Side-chain changes in a minibinder for TusD

The starting design is an 84-residue helical minibinder that lies against the sulfurtransferase complex subunit TusD from Thalassotalea, meeting mainly a helical face and the neighbouring strands and loops. All structures and outcomes here are computed predictions, and none has been tested by experiment.

Target sequence: MKTIAVMITSSPLSNLTATSIALVEQLAARYDTEVIGVFFYQEGALNASASTAIPADEYQTIKQWQTLHQAHSIPLHLCITAAEKRGLSDDWQDSTNILPEFTVSGLGEFVSLYSAADQVIQL

Starting design: SKLEKIEKLVNEDYSVDFHSVAKMLLEAGLVDEKEVKEANRIMIEILYDEIQKEGNISPELVEKVRYKVLKELLKKVKEKKLNQ

Predicted starting complex, target first:
Amino acid sequence: MKTIAVMITSSPLSNLTATSIALVEQLAARYDTEVIGVFFYQEGALNASASTAIPADEYQTIKQWQTLHQAHSIPLHLCITAAEKRGLSDDWQDSTNILPEFTVSGLGEFVSLYSAADQVIQL
Amino acid sequence: SKLEKIEKLVNEDYSVDFHSVAKMLLEAGLVDEKEVKEANRIMIEILYDEIQKEGNISPELVEKVRYKVLKELLKKVKEKKLNQ
């Protein structure tokens, strides 16, 4: 069993993100790999936004992340610094615009993920 | 034709999304879900093999592999249509 951590730096509107989702899904389905976490950094932080409205006739990137989390129990780690720079906060006026499937995380959590994984894939 | 419109989109937009093209082909009745799943599986196997060789991959390689797999899928669709 090979443990894999994935870092996502592309926005939910990027075609690269759709490919990244397919990669995570297929790695989670393989008998010889386990995705132990996905870390969202830079523009990737926008994948955690409750405010993004993807037209119904387009690929539902954000819903796909939620489904992967729910189906495979994959932790979705949102970099707090990247999130705040992009207007995402879990303590904005007693509310949040971060989707509940995402865990707000710092550098320490990324280092833990990086150290625990046999391989780290950045997209 | 629907196929010609889809081919034009793929040829003109190197960054076109795999799932968007697959959805258009499905809705047009040009492929079935099994064909889409197989094409996606092949794309990811190629990407995973490249990751094992290099340790990581570039966005440009992802786009290249996606484009190549989409072109092969369209070629198979054209071949099916000619045999009807």

The binder's third helix runs across the site. Its I44 rests against target A22, L23 and Q26, its Y48 against L27 and R30, and its I51 against I121. From the same helix, N40 makes a backbone hydrogen bond with target Q26, and Q52 hydrogen bonds to target K2 and Q119. Further along, binder I57 meets target L123, while binder P59 and V62 cover target L16, with V62 also reaching T19. On the other side, binder S15 and D17 meet target N15, binder H19 leans on target Y59, and binder K23 hydrogen bonds to the backbone of target D57.

Each variant changes the binder and is compared with the baseline, the best design up to that point.

1. What is the expected effect on binding of H to F at position 19? Prediction: likely impaired, so the starting design remains the baseline. In the binder's second helix, H19 lies against target Y59. Phenylalanine keeps a ring but cannot hydrogen bond, and the variant has no reliable placement on the target. Histidine's polarity may matter here.

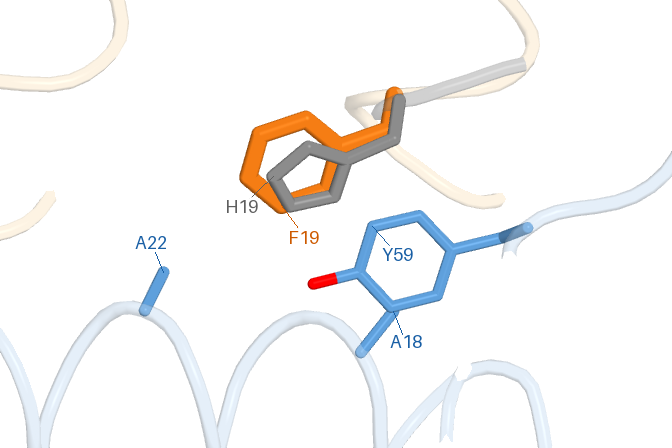
H to F at position 19 near target A18, A22 and Y59, with the old side chain gray, the new one orange and target residues blue, as in every close-up. Dashes in these pictures mark polar contacts in a single prediction; a bond that most other predictions lack is treated as absent in the text.

2. Is a variant with N to M at position 56 and V to L at position 62 expected to keep, gain or lose binding? Prediction: likely to lose binding, and it is set aside. Binder N56, in a loop, only grazes target Q122, while V62 in the fourth helix covers target L16 and T19. Leucine might crowd that patch, but the modelled complex is too uncertain to show it.

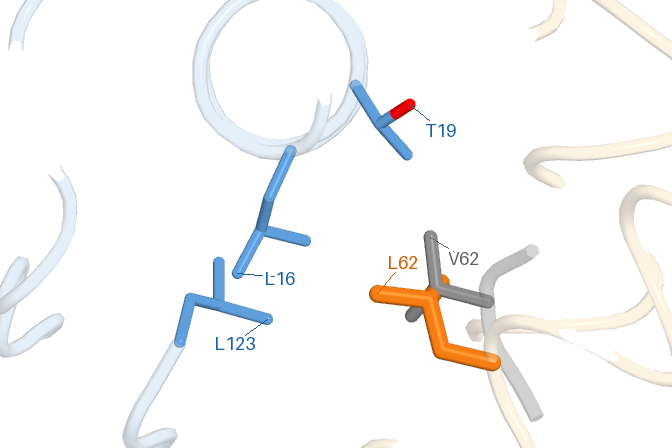
V to L at position 62, with target L16, T19 and L123.

3. Do V to E at position 16, H to E at position 19 and V to L at position 65 improve or worsen binding? Prediction: they worsen it, and the baseline stands. Binder V16 brushes target N15, and V65 has no regular partner on the target. The changes add negative charge and remove the ring beside target Y59. No dependable binding arrangement emerges, and the cause cannot be assigned to one change.

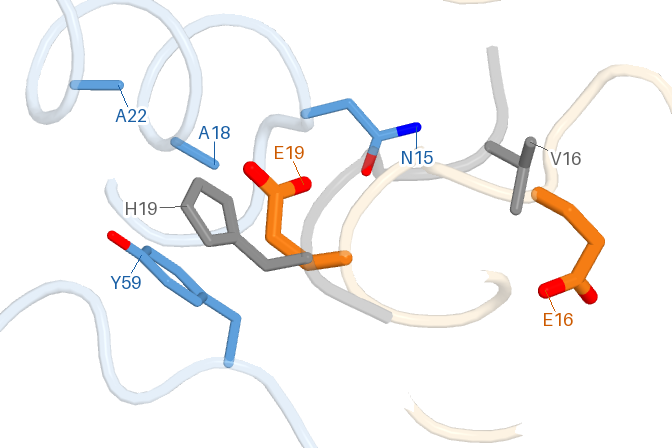
H to E at position 19 and V to E at position 16, with target N15, A18, A22 and Y59.

4. Is D to R at position 17 a gain-of-affinity substitution? Prediction: no, it reduces affinity and is dropped. Binder D17 sits in a loop against target N15. Arginine reverses the charge and is much longer, and the binder's position becomes uncertain. This spot probably suits a short polar side chain better.

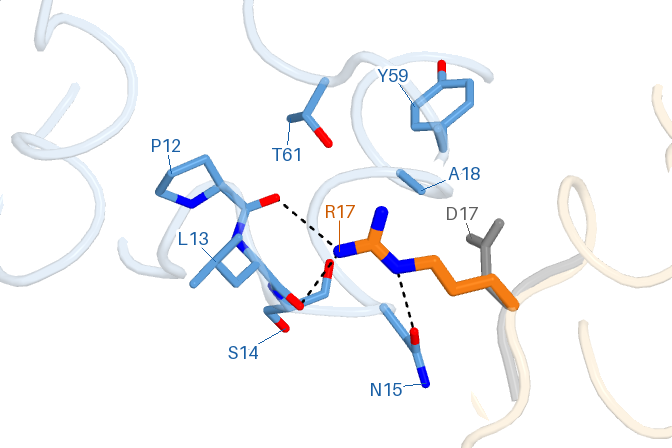
D to R at position 17, with target residues including S14, N15, A18 and Y59.

5. How is binding expected to respond to D to I at position 17, H to K at position 19 and I to V at position 51? Prediction: likely impaired, leaving the baseline as it is. The variant puts a nonpolar group by target N15, removes the ring by target Y59 and shortens the side chain facing target I121. Any of these could contribute, and there is no trustworthy complex to inspect.

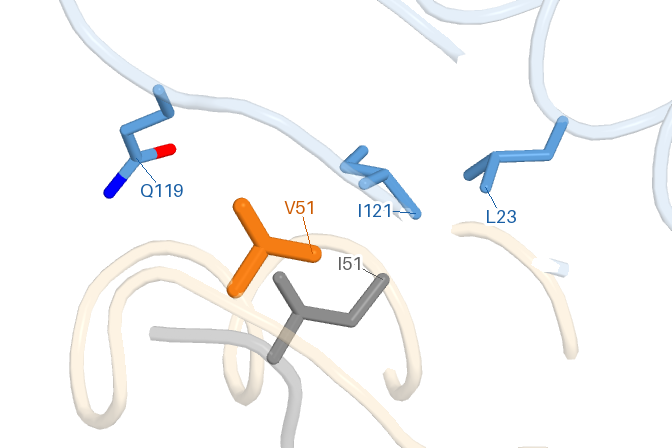
I to V at position 51, with target L23, Q119 and I121.

6. Should I to A at position 44 keep, gain or lose binding? Prediction: likely a large gain, and this becomes the baseline. Isoleucine meets target A22, L23 and Q26, whereas alanine meets only A22 and Q26. The backbone hydrogen bonds involving binder S15 and N40 disappear, but binder E45 now hydrogen bonds to target Q26, and binder K23 forms a salt bridge with target D57. The smaller side chain probably lets the third helix settle more comfortably against the target helix.

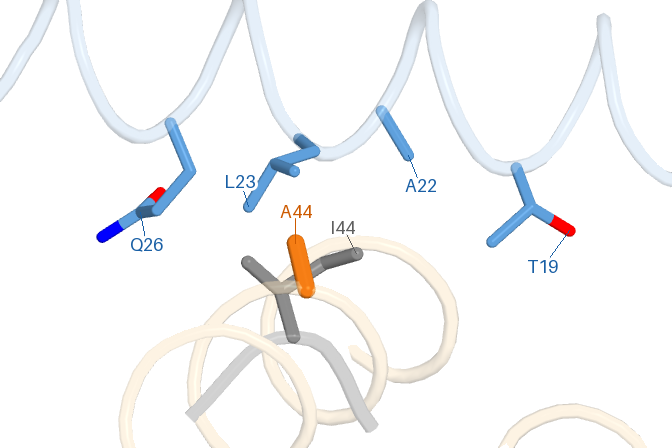
I to A at position 44, with target T19, A22, L23 and Q26.

7. Do S to A at position 15 and I to F at position 51 help or harm binding? Prediction: they improve it, and both join the baseline. Binder S15 only skims target N15, and alanine loses that touch. F51 extends the contact with target I121 to Q119 and V120, plausibly because a broad ring covers a strand well. Binder Y48 gains a hydrogen bond to target Q119, while binder Q52 loses its bonds to K2 and Q119. Binder A44 shifts from target A22 to L23. The contacts point toward F51, although neither change is tested alone.

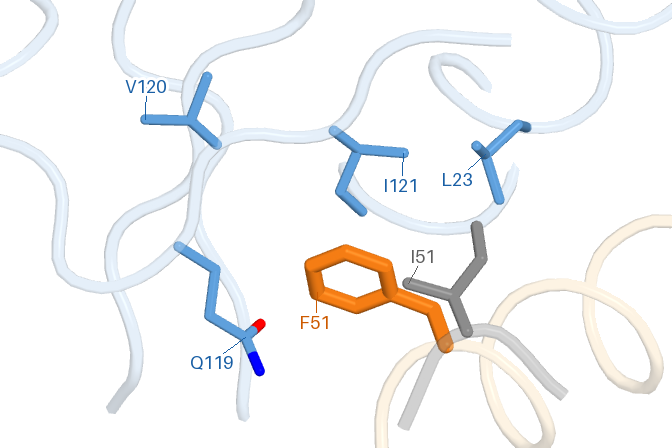
I to F at position 51, with target L23, Q119, V120 and I121.

8. Does pairing H to F at position 19 with I to V at position 57 raise affinity? Prediction: no, affinity falls sharply, and neither is kept. F19 still lies against target Y59, but the shorter V57 no longer holds contact with target L123. Binder Y48 also loses target Q119, which binder Q52 takes back. Lost hydrophobic reach is one possible cause, though F19 has already fared poorly alone.

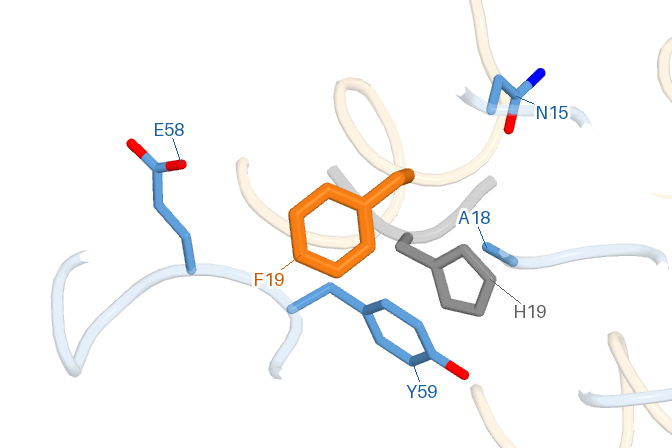
H to F at position 19, with target N15, A18, E58 and Y59.

9. What binding outcome is expected from A to L at position 44? Prediction: likely much impaired, so alanine stays. A44 fits against target L23 and Q26, whereas the leucine variant cannot be placed with confidence. Both leucine and isoleucine now trail alanine, suggesting that there is little room between these helices.

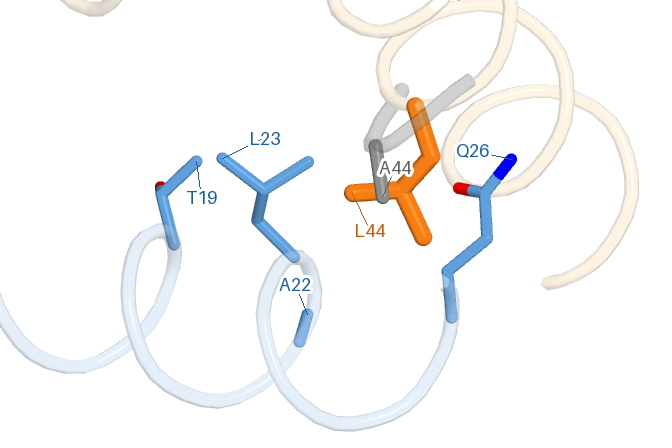
A to L at position 44, with target T19, A22, L23 and Q26.

10. Is binding kept, gained or lost with N to V at position 40, A to I at position 44 and F to I at position 51? Prediction: likely a heavy loss, and the baseline holds. All lie along the third helix, where N40 touches target A22, A44 meets L23 and Q26, and F51 covers Q119 to I121. No convincing complex forms in the prediction. Renewed bulk at position 44 is a reasonable suspect, but the other changes may add to it.

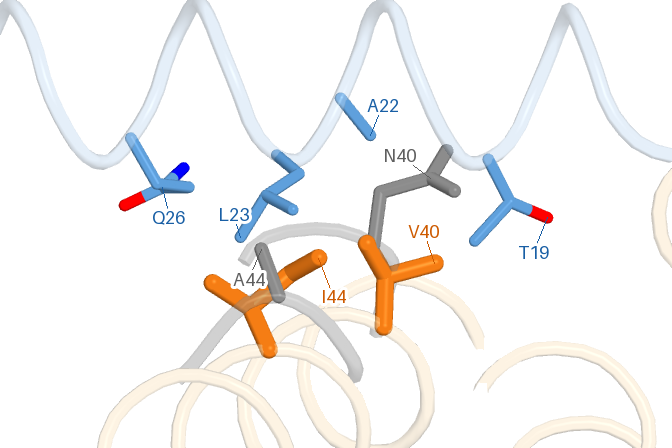
A to I at position 44 and N to V at position 40, with target T19, A22, L23 and Q26.

11. Do H to F at position 19 and F to I at position 51 improve or worsen binding? Prediction: they worsen it greatly and are discarded. F19 touches target A18 as well as Y59, but I51 retains only target I121. Binder Y48 again gives up target Q119 as Q52 regains its hydrogen bonds. The ring at position 51 may help hold Y48 by the strand, though the effect of F19 cannot be separated out.

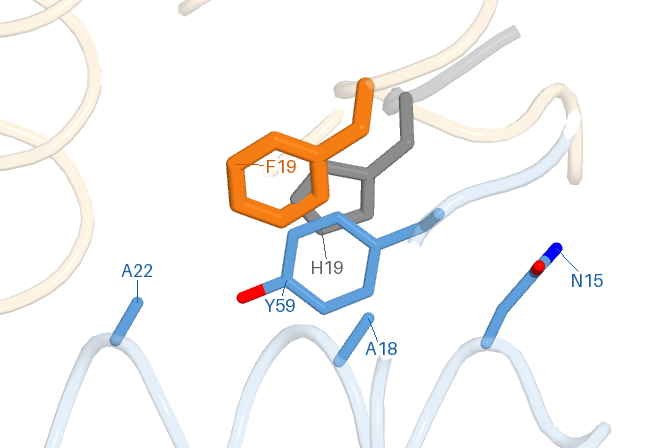
H to F at position 19, with target N15, A18, A22 and Y59.

12. Do E to K at position 27, N to E at position 40 and L to F at position 61 bring a gain of affinity? Prediction: yes, affinity improves, and all three enter the baseline. In the second helix, E27 has no lasting target contact, but K27 forms a salt bridge with target D57. Binder K23 now meets target E58, and binder H19 leaves Y59 to hydrogen bond with target T19. Position 40 trades contact with target A22 for a possibly repulsive approach to E25, and position 61 stays off the interface. Charge pairing with the acidic loop is a plausible benefit, but the gain belongs to the set.

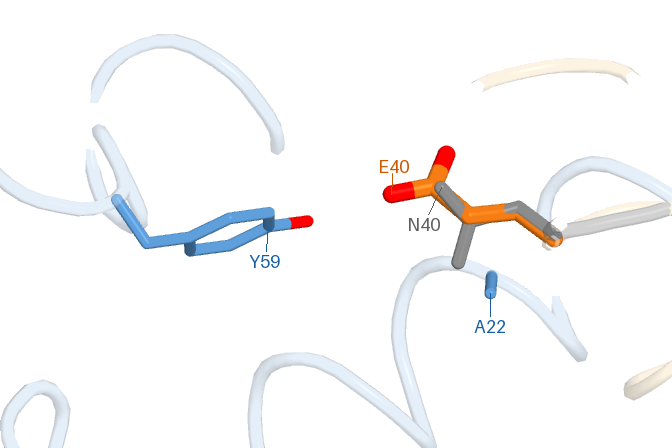
N to E at position 40, with target A22 and Y59.

13. What is the likely effect on binding of K to R at position 27 and E to L at position 45? Prediction: strongly impaired, and the baseline is retained. Arginine keeps the positive charge yet hardly reaches target D57. Leucine cannot replace the hydrogen bond of binder E45 to target Q26 or its salt bridge with R30, and merely grazes R30. Binder H19 also loses its bonds to target T19. These combined polar losses probably account for the drop.

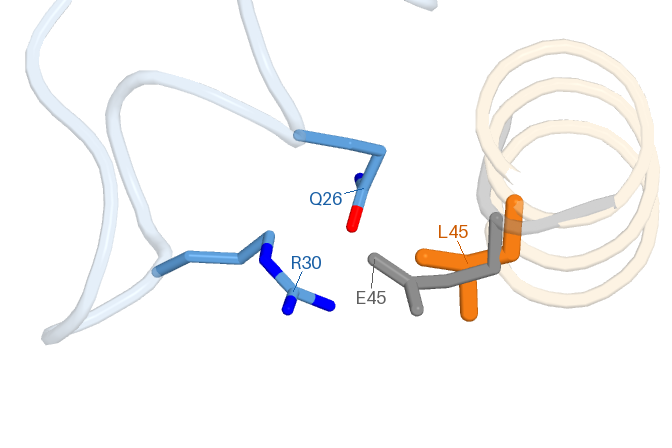
E to L at position 45, with target Q26 and R30.

14. Is a variant with H to Y at position 19, I to L at position 57 and R to V at position 66 expected to keep, gain or lose binding? Prediction: likely to lose a great deal, so it goes no further. Binder H19 and R66 both hydrogen bond to target T19, and R66, from the fourth helix, also bonds to the backbone of target N15. Y19 instead rests on target A18 and Y59, and V66 scarcely meets T19. L57 preserves contact with target L123, so the broken polar network looks the likelier cause.

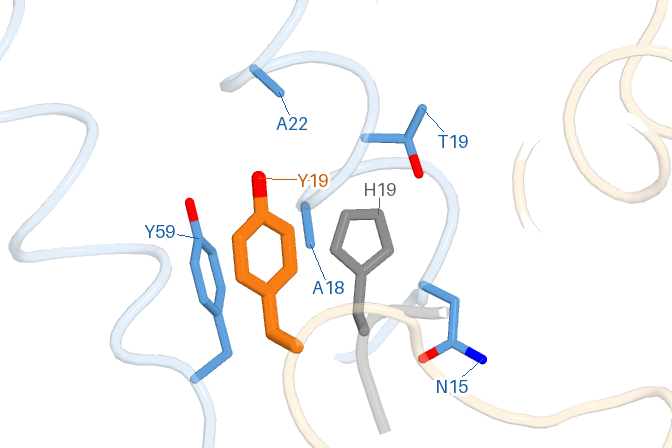
H to Y at position 19, with target N15, A18, T19, A22 and Y59.

15. Does I to F at position 57 strengthen or weaken binding? Prediction: it weakens it markedly, so isoleucine stays. The ring keeps target L123 and adds I121. Elsewhere, however, binder H19 loses its hydrogen bonds to target T19, and binder K27 loses its salt bridge with target D57. Extra bulk in this loop may shift the whole binder, making a local gain costly.

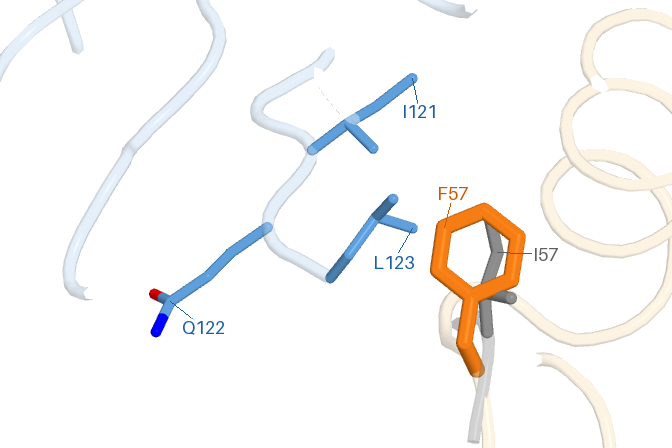
I to F at position 57, with target I121, Q122 and L123.

16. Is affinity gained by H to S at position 19, E to K at position 45 and F to I at position 51? Prediction: no, it is greatly reduced, and none is adopted. S19 touches target Y59 instead of bonding to T19. K45 loses target Q26 and R30, as might be expected of a positive charge facing arginine. I51 keeps only target I121, and binder Y48 loses target T33 and Q119. Several regions suffer together, so no single change explains the result.

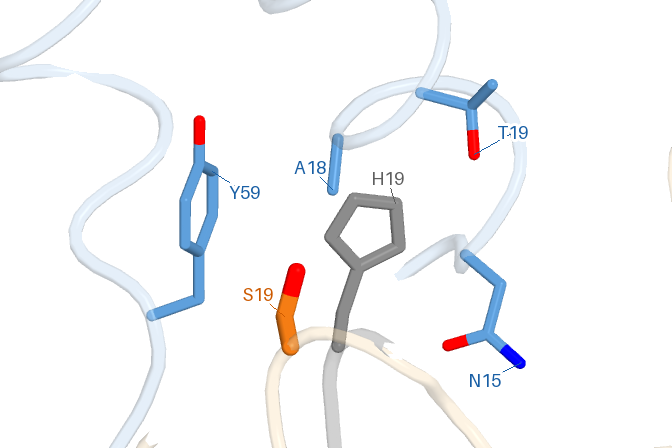
H to S at position 19, with target N15, A18, T19 and Y59.

17. How should K to E at position 27 and K to E at position 64 affect binding? Prediction: likely impaired, so both lysines stay. Position 64 makes no sustained target contact in either form. E27 loses the salt bridge with target D57, while binder K23 leaves target E58 and binder H19 drifts back to target Y59. This supports a role for K27, although the charge reversal at position 64 could act indirectly.

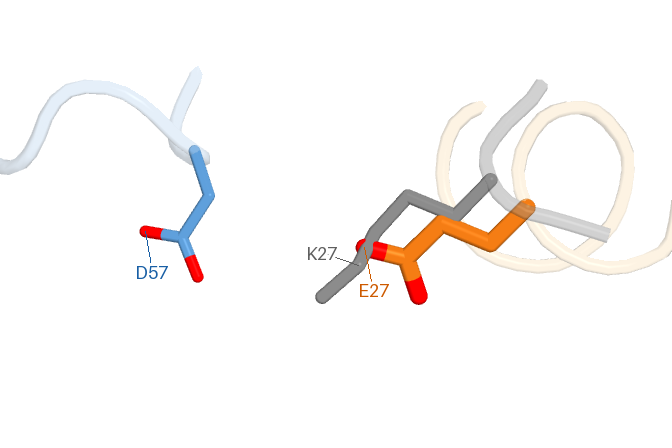
K to E at position 27, with target D57.

18. Do E to I at position 45, Y to F at position 48 and R to K at position 66 keep, gain or lose binding? Prediction: likely a severe loss, and the baseline is unchanged. Binder Y48 nestles among target I4, L27, R30, T33, Q119 and I121, and phenylalanine lacks its hydroxyl for bonding to Q119. Isoleucine removes the charge facing target R30, and lysine offers fewer hydrogen bond donors than arginine near target N15 and T19. The predicted placement is unreliable, so the individual costs remain unknown.

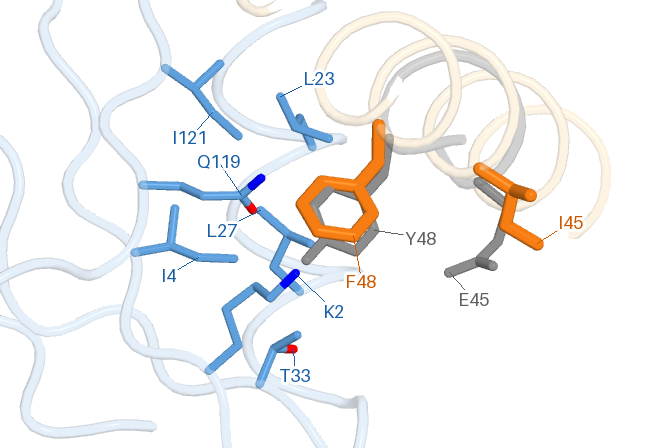
Y to F at position 48 and E to I at position 45, with target residues including I4, L27, T33, Q119 and I121.

The best design overall is variant 12, which has a confidently modelled interface and is predicted to bind far better than the start. It carries S to A at position 15, E to K at position 27, N to E at position 40, I to A at position 44, I to F at position 51 and L to F at position 61.

Final design: SKLEKIEKLVNEDYAVDFHSVAKMLLKAGLVDEKEVKEAERIMAEILYDEFQKEGNISPEFVEKVRYKVLKELLKKVKEKKLNQ

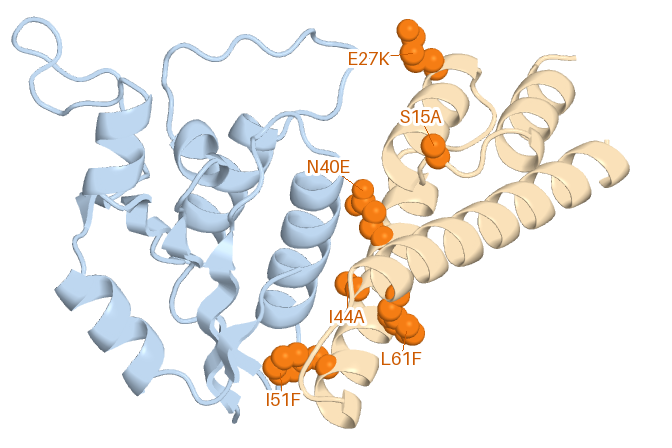
The whole final complex, with the target pale blue, the binder pale orange and side chains that differ from the start as orange spheres.

For this target, the predictions favor a binder helix that is small at position 44, against target L23 and Q26, and aromatic at positions 48 and 51, where it reaches the strand bearing Q119 and I121. Tyrosine at 48 also supplies a hydrogen bond. Isoleucine at binder position 57 suits target L123.

Around that core, they favor matched polar groups: binder E45 facing target Q26 and R30, binder K23 and K27 facing the acidic loop at D57 and E58, and binder D17, H19 and R66 around target N15 and T19. Much of this evidence comes from combined changes, and the carried changes at positions 15, 40 and 61 have no demonstrated benefit of their own.

The clearest things to avoid, each tested alone, are leucine or isoleucine at binder position 44, phenylalanine at 19 or 57, and arginine at 17. The predictions favor side chains that let the core and the polar edges fit at once, even where a larger one would touch more of the target.